Student: What chemical problem does this site pose?

Tutor: The target, a probable deoxyuridine 5'-triphosphate nucleotidohydrolase, presents strands and loops where greasy side chains lie among charged ones. Our two-helix minibinder must cover nonpolar surface without stranding charges away from water or a partner. All structures and outcomes here are computed rather than measured, by comparing predicted interfaces.

Student: The target sequence is: MTLLSSNELRKLIQATPHLLENAVDIETQIQPNGLELTLKEIKTIEGVGAVDFDNSERKVPDAKPLEFEDDDWIHLPKGIYKVIFNEIVNIPMNLAAIAKPRSSLIRCGATLETAVWDAGYRGRSESMLVVYNSAGFRLKKNARIMQLLFYTLNSEVEEGYSGVYQNENTK

The starting binder, our first parent sequence, is: DESIDRLLDVLFEAADDLELRRGFLEDWLAELQNDPGADPDERQEVQDALARVERNMRKVSAIIEAAQAERARQAAQQ

Structure prediction before any mutation:
């Protein structure tokens, strides 16, 4: 098990399928230990969610899109939001990822709580944006907000991610 | 080797960050639980965020354990 370097990540970005699609500026987004994801959409979370063992009674809450202002900024009061990244991630069968909010968010009193980055995942992932600062938080469209850290598995998985989020938000 | 040590370093940092984020959400949840006027939907959203942090803490811990076991096996073979 090893952490991928920026050189290894560049090779995977050039591969087919590309590790990352629809980057805003891939050279800026490649970091020594990972790849940065950028803000596409912000939504409010509405209604009660439910999660069970076999997903037979699972309920994902509704979400309303929020509009950026004419200057591409938005002010978010303290609250919980859903964000969608610009990038589509294609995780190879021999890799998995860990998601970490950029330190700039944490310093502003905000965090991101991510979902799934398992081997074989493809999607434009959704994360929970948590704004715990009582003064709120300002975000710009295409802001770099999340870092993915990729590590090798001991062997390729025979069957990759096949959950309900596969190919999410890819249109 | 050095690349597994580098992975462990970033995993420990991720675990520390998750612990900090858990603390913020626990404090927020406690605030909502003590407020009779609190919005039930906000309380549920904070609970869902906390559950996600706790799930990710368990995931990071499992990866740390697997990486430490692999490092120990490599050291024993050298």
């Amino acid at each position: 098990m090893t952490l991928l370097s920026s050189n290894e990540l560049r090779k995977l970005i050039q591969a087919t399928p590309h590790l990352l699609e629809n980057a805003v500026d891939i050279e800026t987004q490649i970091q020594p230990n990972g790849l940065e994801l950028t803000l596409k959409e912000i939504k409010t979370i509405e209604g009660v969610g439910a999660v069970d063992f076999d997903n037979s009674e699972r309920k994902v809450p509704d979400a309303k899109p929020l509009e950026f202002e004419d200057d591409d900024w938005i002010h978010l009061p303290k609250g919980i939001y859903k964000v969608i990244f610009n990038e589509i991630v294609n995780i190879p069968m021999n890799l998995a990822a860990i998601a970490k909010p950029r330190s700039s968010l944490i310093r502003c009193g905000a965090t991101l709580e991510t979902a799934v980055w398992d081997a074989g995942y493809r999607g434009r992932s959704e994360s929970m944006l948590v704004v715990y600062n009582s003064a709120g938080f300002r975000l710009k469209k295409n802001a770099r907000i999340m870092q993915l850290l990729f590590y090798t598995l001991n062997s390729e998985v025979e069957e990759g991610y096949s959950g309900v989020y596969q190919n999410e938000n890819t249109k | 080797d050095e690349s597994i040590d580098r992975l462990l370093d970033v995993l420990f940092e991720a675990a520390d960050d998750l612990e900090l984020r858990r603390g913020f959400l626990e404090d927020w949840l406690a605030e909502l639980q003590n407020d009779p006027g609190a919005d039930p939907d906000e309380r549920q959203e904070v609970q869902d965020a906390l559950a996600r942090v706790e799930r990710n803490m368990r995931k990071v811990s499992a990866i740390i354990e697997a990486a430490q076991a692999e490092r120990a096996r490599q050291a024993a073979q050298q």

In the binder's first helix, Glu13 forms a salt bridge with target Lys100, and Ala14 grazes target Ile98. Should Glu13Leu/Ala14Ser be avoided?

Tutor: Yes, predicted binding drops sharply, and no reliable pose emerges. Leucine cannot pair with lysine, and serine favors helices less than alanine does; either could contribute.

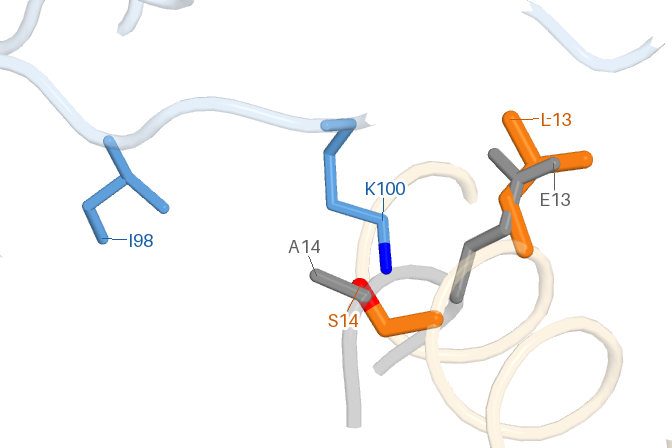
Glu13Leu/Ala14Ser near target Ile98 and Lys100, with old side chains gray, new ones orange and target residues blue. In every panel, a dashed line is a polar contact in that particular model; the discussion ignores those that don't recur across predictions.

Student: Binder Leu11 rests against target Ile98. If I introduce Leu11Pro, what happens to binding?

Tutor: It is predicted to fall steeply, leaving the binder's placement uncertain. Proline lacks a backbone amide hydrogen and probably disrupts the first helix.

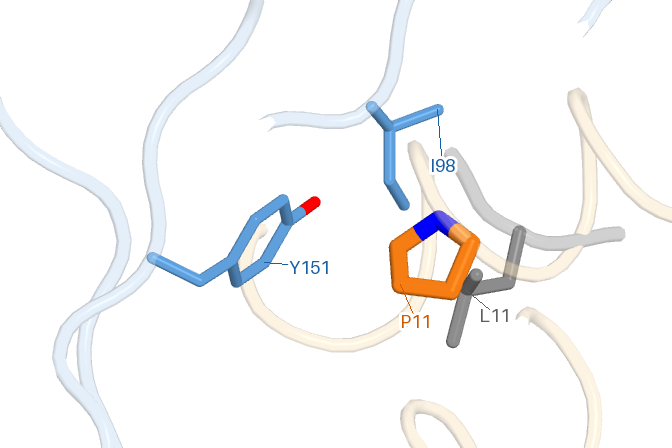
Leu11Pro beside target Ile98 and Tyr151.

Student: Binder Trp28 lies across target Lys78, Gly79, Ile80, Val130, Val131 and Tyr132. Predict which way Trp28Gln shifts affinity.

Tutor: Far downward in the prediction, with no convincing complex. Small, polar glutamine presumably cannot replace a broad ring spanning this patch.

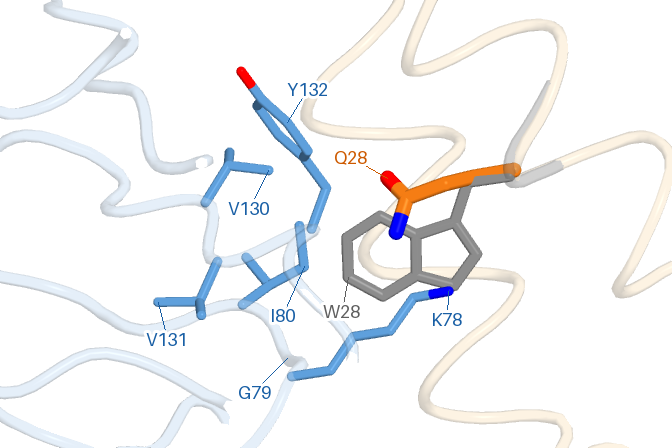
Trp28Gln overlaid on the parent pose, with target Ile80, Val130 and Tyr132.

Student: Next to that tryptophan, binder Glu31 pairs with target Lys78. Should Trp28Lys/Glu31Trp be avoided?

Tutor: Yes, modelled binding is much weaker, without a trustworthy pose. A tryptophan one turn along offers no rescue. Losing the original ring, losing the salt bridge and adding positive charge near target Lys78 may all matter.

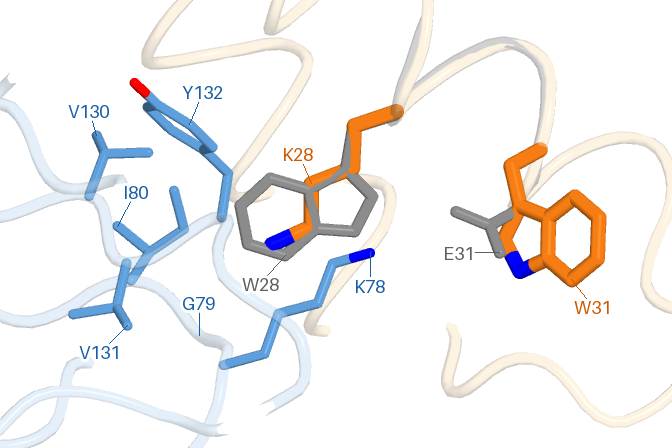
Trp28Lys/Glu31Trp overlaid on the parent pose, with target Lys78, Ile80 and Tyr132.

Student: In the binder's second helix, Arg52 hydrogen-bonds to the backbone of target Glu113 and touches that residue, Thr114 and Met128. What happens with Arg52Gln?

Tutor: Predicted binding increases, so this becomes the parent sequence. Gln52 touches only target Glu113, while binder Lys59 gains contact with target Val116. A shorter side chain may let the helix settle better, though the contacts don't clearly explain the gain.

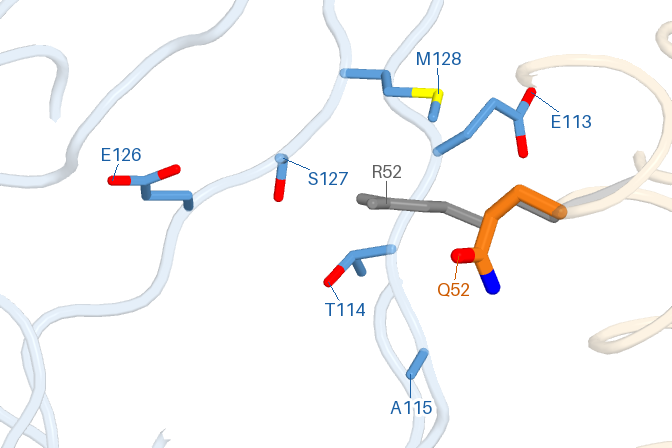
Arg52Gln with target Glu113, Thr114 and Met128.

Student: Binder Ile4 just brushes target Met1. Predict the direction for Ile4Leu.

Tutor: Neither direction; computed affinity is about the same, and the parent sequence stays. Leu4 sits against target Met1, and new contacts appear with target Leu3 and Tyr132, without evident benefit.

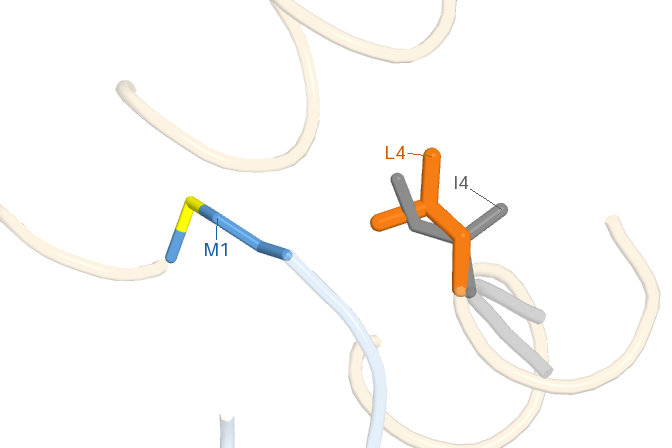
Ile4Leu beside target Met1.

Student: Binder Leu7 nestles among target Met1, Leu3 and Tyr151, and binder Glu31 pairs with target Lys78. Should Leu7Gln/Glu31Asp be avoided?

Tutor: Yes, expected binding drops greatly. Gln7 touches target Leu3 and hydrogen-bonds to its backbone but leaves the other two, while the shorter Asp31 loses the salt bridge. Either loss could be responsible.

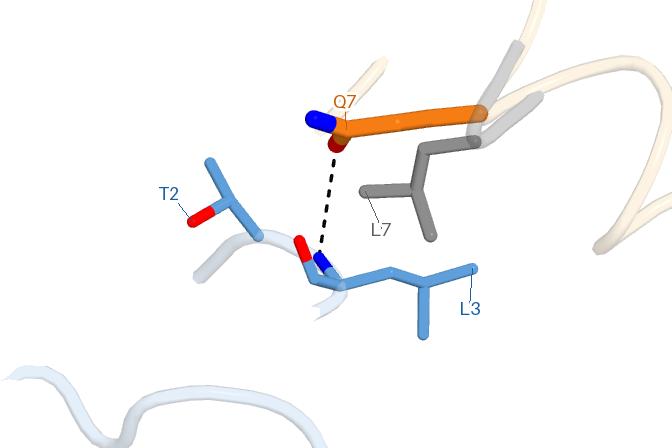
Leu7Gln near target Thr2 and Leu3, with the old binder overlaid on the new pose.

Student: Binder Ile63 contacts target Val116 and Tyr151. Suppose I introduce Ile63Leu. What happens?

Tutor: Predicted binding decreases. Leu63 keeps target Tyr151 but trades Val116 for Ile98. These side chains are isomers, so shape seems to matter beyond greasiness.

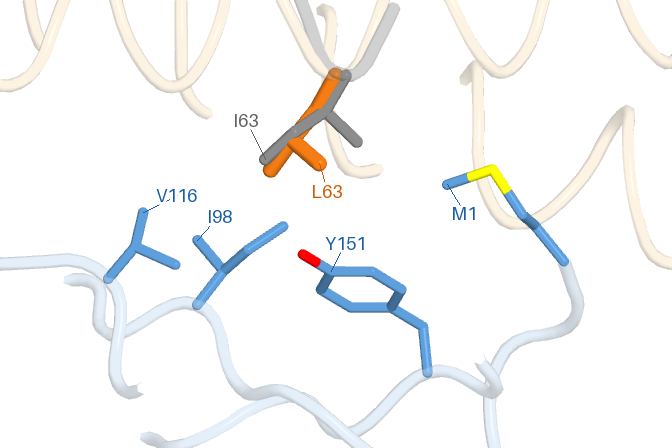
Ile63Leu among target Ile98, Val116 and Tyr151.

Student: Binder Ser3 leans on target Thr2. Which way does Ser3Gly shift affinity?

Tutor: Upward, by prediction, and the edit joins Arg52Gln in the parent sequence. Gly3 only skims target Met1, Thr2 and Leu3. Removing the side chain may give the backbones room to approach, but those faint contacts don't establish it.

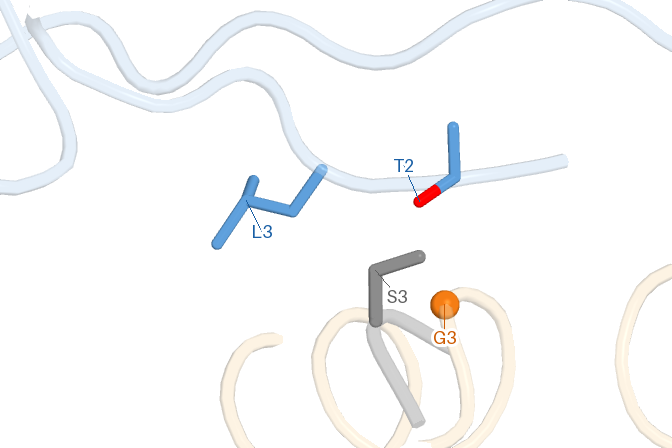
Ser3Gly beside target Thr2 and Leu3.

Student: Binder Arg6 touches target Leu3 and hydrogen-bonds to its backbone and to target Asn33. Should Arg6Gln be avoided?

Tutor: Yes, modelled binding drops. Gln6 still touches target Leu3 but loses those hydrogen bonds, although binder Gly3 gains one to the same backbone. Arginine's reach and multiple donors probably suit these loops.

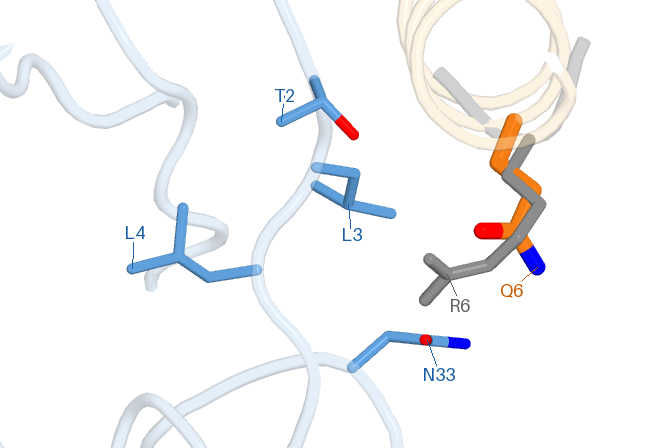
Arg6Gln with target Leu3 and Asn33.

Student: Back at binder Trp28, on the patch around target Ile80 and Tyr132, what happens if I introduce Trp28Tyr?

Tutor: Predicted binding plunges, and no dependable pose remains. Aromatic character alone appears insufficient; with the glutamine and lysine designs, this suggests the patch needs tryptophan's larger fused ring.

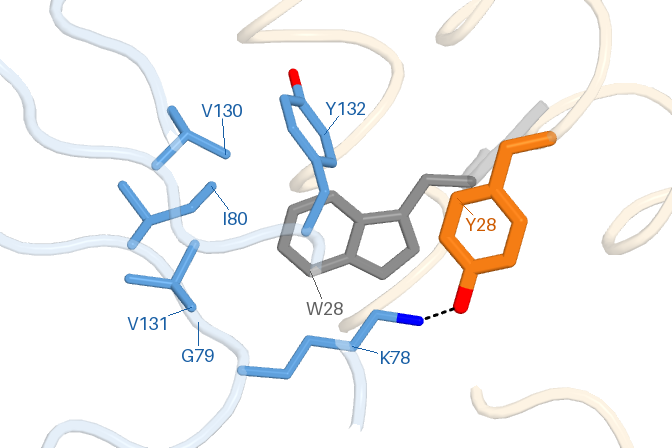
Trp28Tyr against target Ile80, Val130 and Tyr132.

Student: Binder Leu18 and Leu25 lightly touch target Glu113 and Val130, respectively. Predict the direction for Leu18Ala/Leu25Met.

Tutor: Downward; affinity is expected to drop. Ala18 has no lasting contact, Met25 presses on target Val130, and binder Trp28 loses target Val131. Methionine might nudge the ring, or alanine might weaken the binder's own packing; this design cannot separate them.

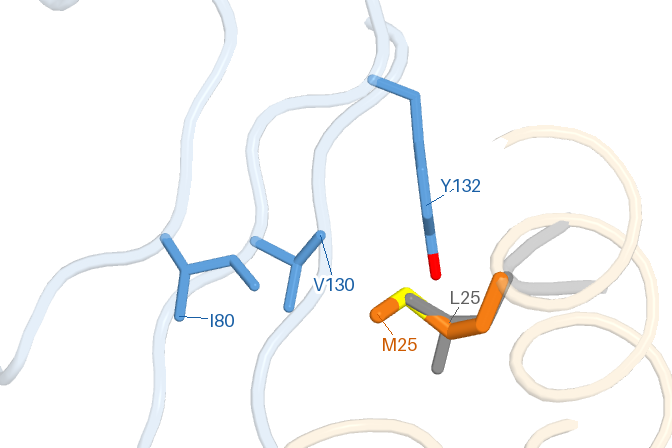
Leu25Met near target Ile80, Val130 and Tyr132.

Student: Binder Arg73, late in the second helix, scarcely reaches target Asn154. Should Arg73Lys be avoided?

Tutor: Not necessarily; it's predicted to be neutral, and the parent sequence stays. Lys73 makes no persistent contact, suggesting a peripheral position.

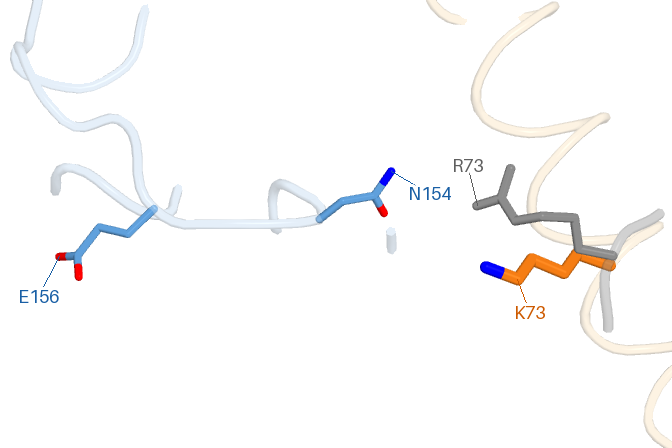
Arg73Lys near target Asn154 and Glu156.

Student: Binder Leu7 now touches target Met1 and Tyr151, and binder Ile63 touches target Val116 and Tyr151. What happens with Leu7Phe/Ile63Met?

Tutor: Computed binding decreases sharply. Phe7 adds target Leu3, and Met63 exchanges target Val116 for Ile98. Meanwhile, binder Val10, Leu11 and Asn56 lose target Leu149, Ile98 and Ala115, respectively. The new shapes may displace their neighbors, though neither edit is isolated.

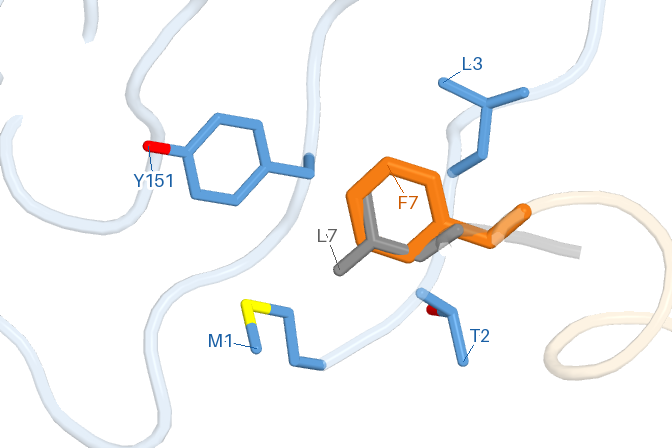
Leu7Phe among target Met1, Leu3 and Tyr151.

Student: Binder Phe24 lies against target Tyr132. Predict how Phe24Val shifts affinity.

Tutor: Downward in the prediction. Val24 still reaches that tyrosine, but probably covers it less well than a ring, and valine is less comfortable in a helix.

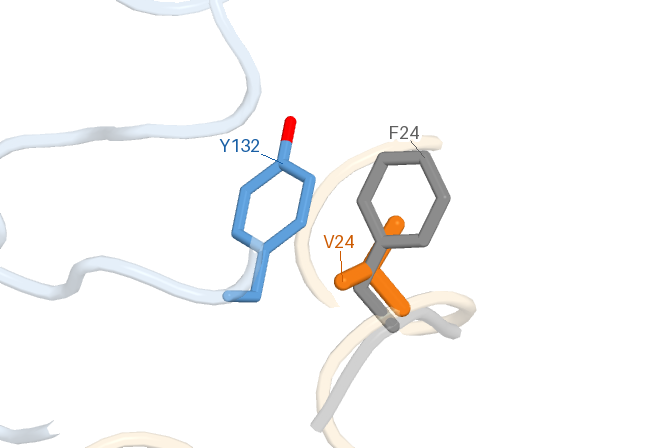
Phe24Val beside target Tyr132.

Student: Binder Leu25 makes glancing contact with target Val130. Should Leu25Lys be avoided?

Tutor: Yes, predicted binding falls drastically, with no well-defined pose. So light a contact doesn't explain that. Lysine may bury a charge at the interface or between the binder's helices.

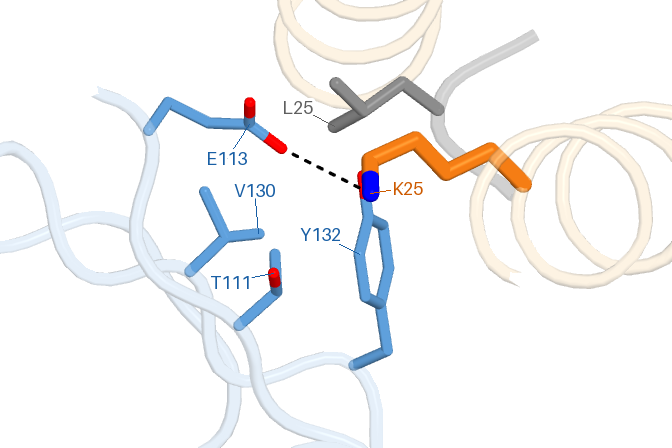
Leu25Lys with target Thr111, Glu113, Val130 and Tyr132.

Student: Returning to binder Arg73, at the fringe of target Asn154, what happens with Arg73Gln?

Tutor: Modelled binding stays put, as does the parent sequence. Gln73 finds no stable partner, and positive charge seems dispensable here.

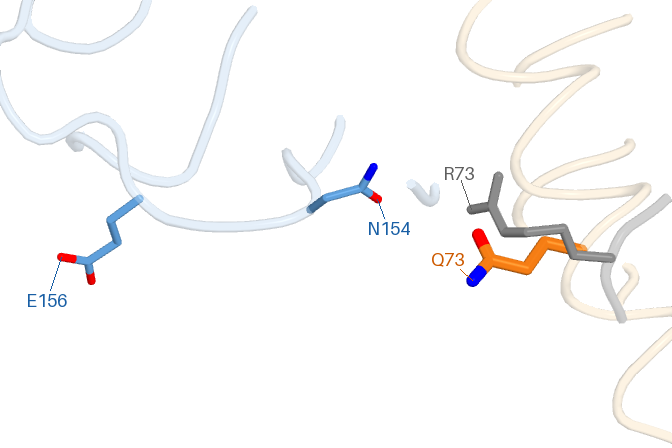
Arg73Gln near target Asn154 and Glu156.

Student: Binder Ile4 and Ala66 both graze target Met1. Predict the direction for Ile4Leu/Ala66Glu.

Tutor: Upward; predicted affinity rises, and both edits are kept. Leu4 and Glu66 both settle against target Met1. Binder Gly3 gains a backbone hydrogen bond with target Leu3, and binder Leu7 and Val10 add packing. Ile4Leu alone is neutral in an earlier parent sequence, which hints that glutamate's longer side chain contributes, but the edits may work together.

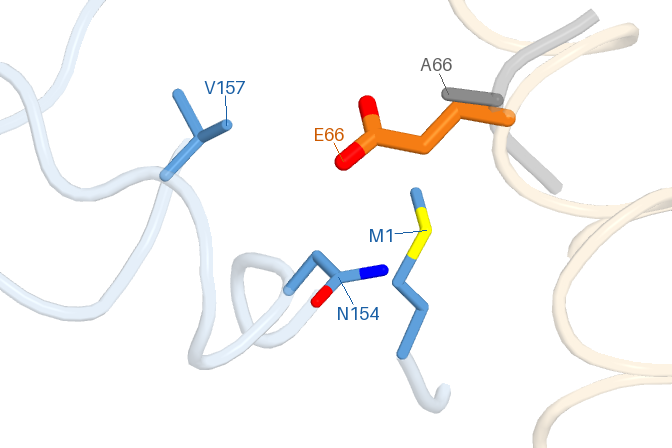
Ala66Glu with target Met1, Asn154 and Val157.

Student: Which design comes out best overall?

Tutor: The one carrying Ser3Gly/Ile4Leu/Arg52Gln/Ala66Glu, predicted to bind far better than the start, with a confidently modelled interface. Its sequence is: DEGLDRLLDVLFEAADDLELRRGFLEDWLAELQNDPGADPDERQEVQDALAQVERNMRKVSAIIEEAQAERARQAAQQ

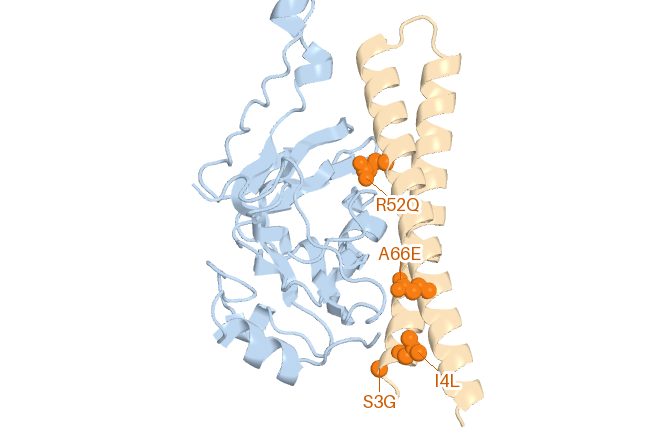
The final complex, with the target pale blue, the binder pale orange and side chains that differ from the start as orange spheres.

Student: So what does this target want from a binder?

Tutor: The predictions favor tryptophan at binder position 28, over target Ile80, Val130 and Tyr132, with phenylalanine at 24 alongside. They favor isoleucine at 63, against target Val116 and Tyr151, and retaining leucine at 7, 11 and 25, though the evidence at 7 comes from paired edits.

Around that nonpolar surface, they favor binder Arg6 hydrogen-bonding to target Leu3 and Asn33. Binder Glu13, Arg21 and Glu31 pair with target Lys100, Glu113 and Lys78, although no design isolates those bridges. Glycine at binder position 3 and glutamine at 52 are preferred, as are Leu4 and Glu66 together around target Met1. Binder position 73 tolerates lysine or glutamine.

In the binder, the predictions argue against proline at 11, lysine at 25, smaller side chains at 6, 24 or 28, and assuming that one hydrophobic shape can stand in for another.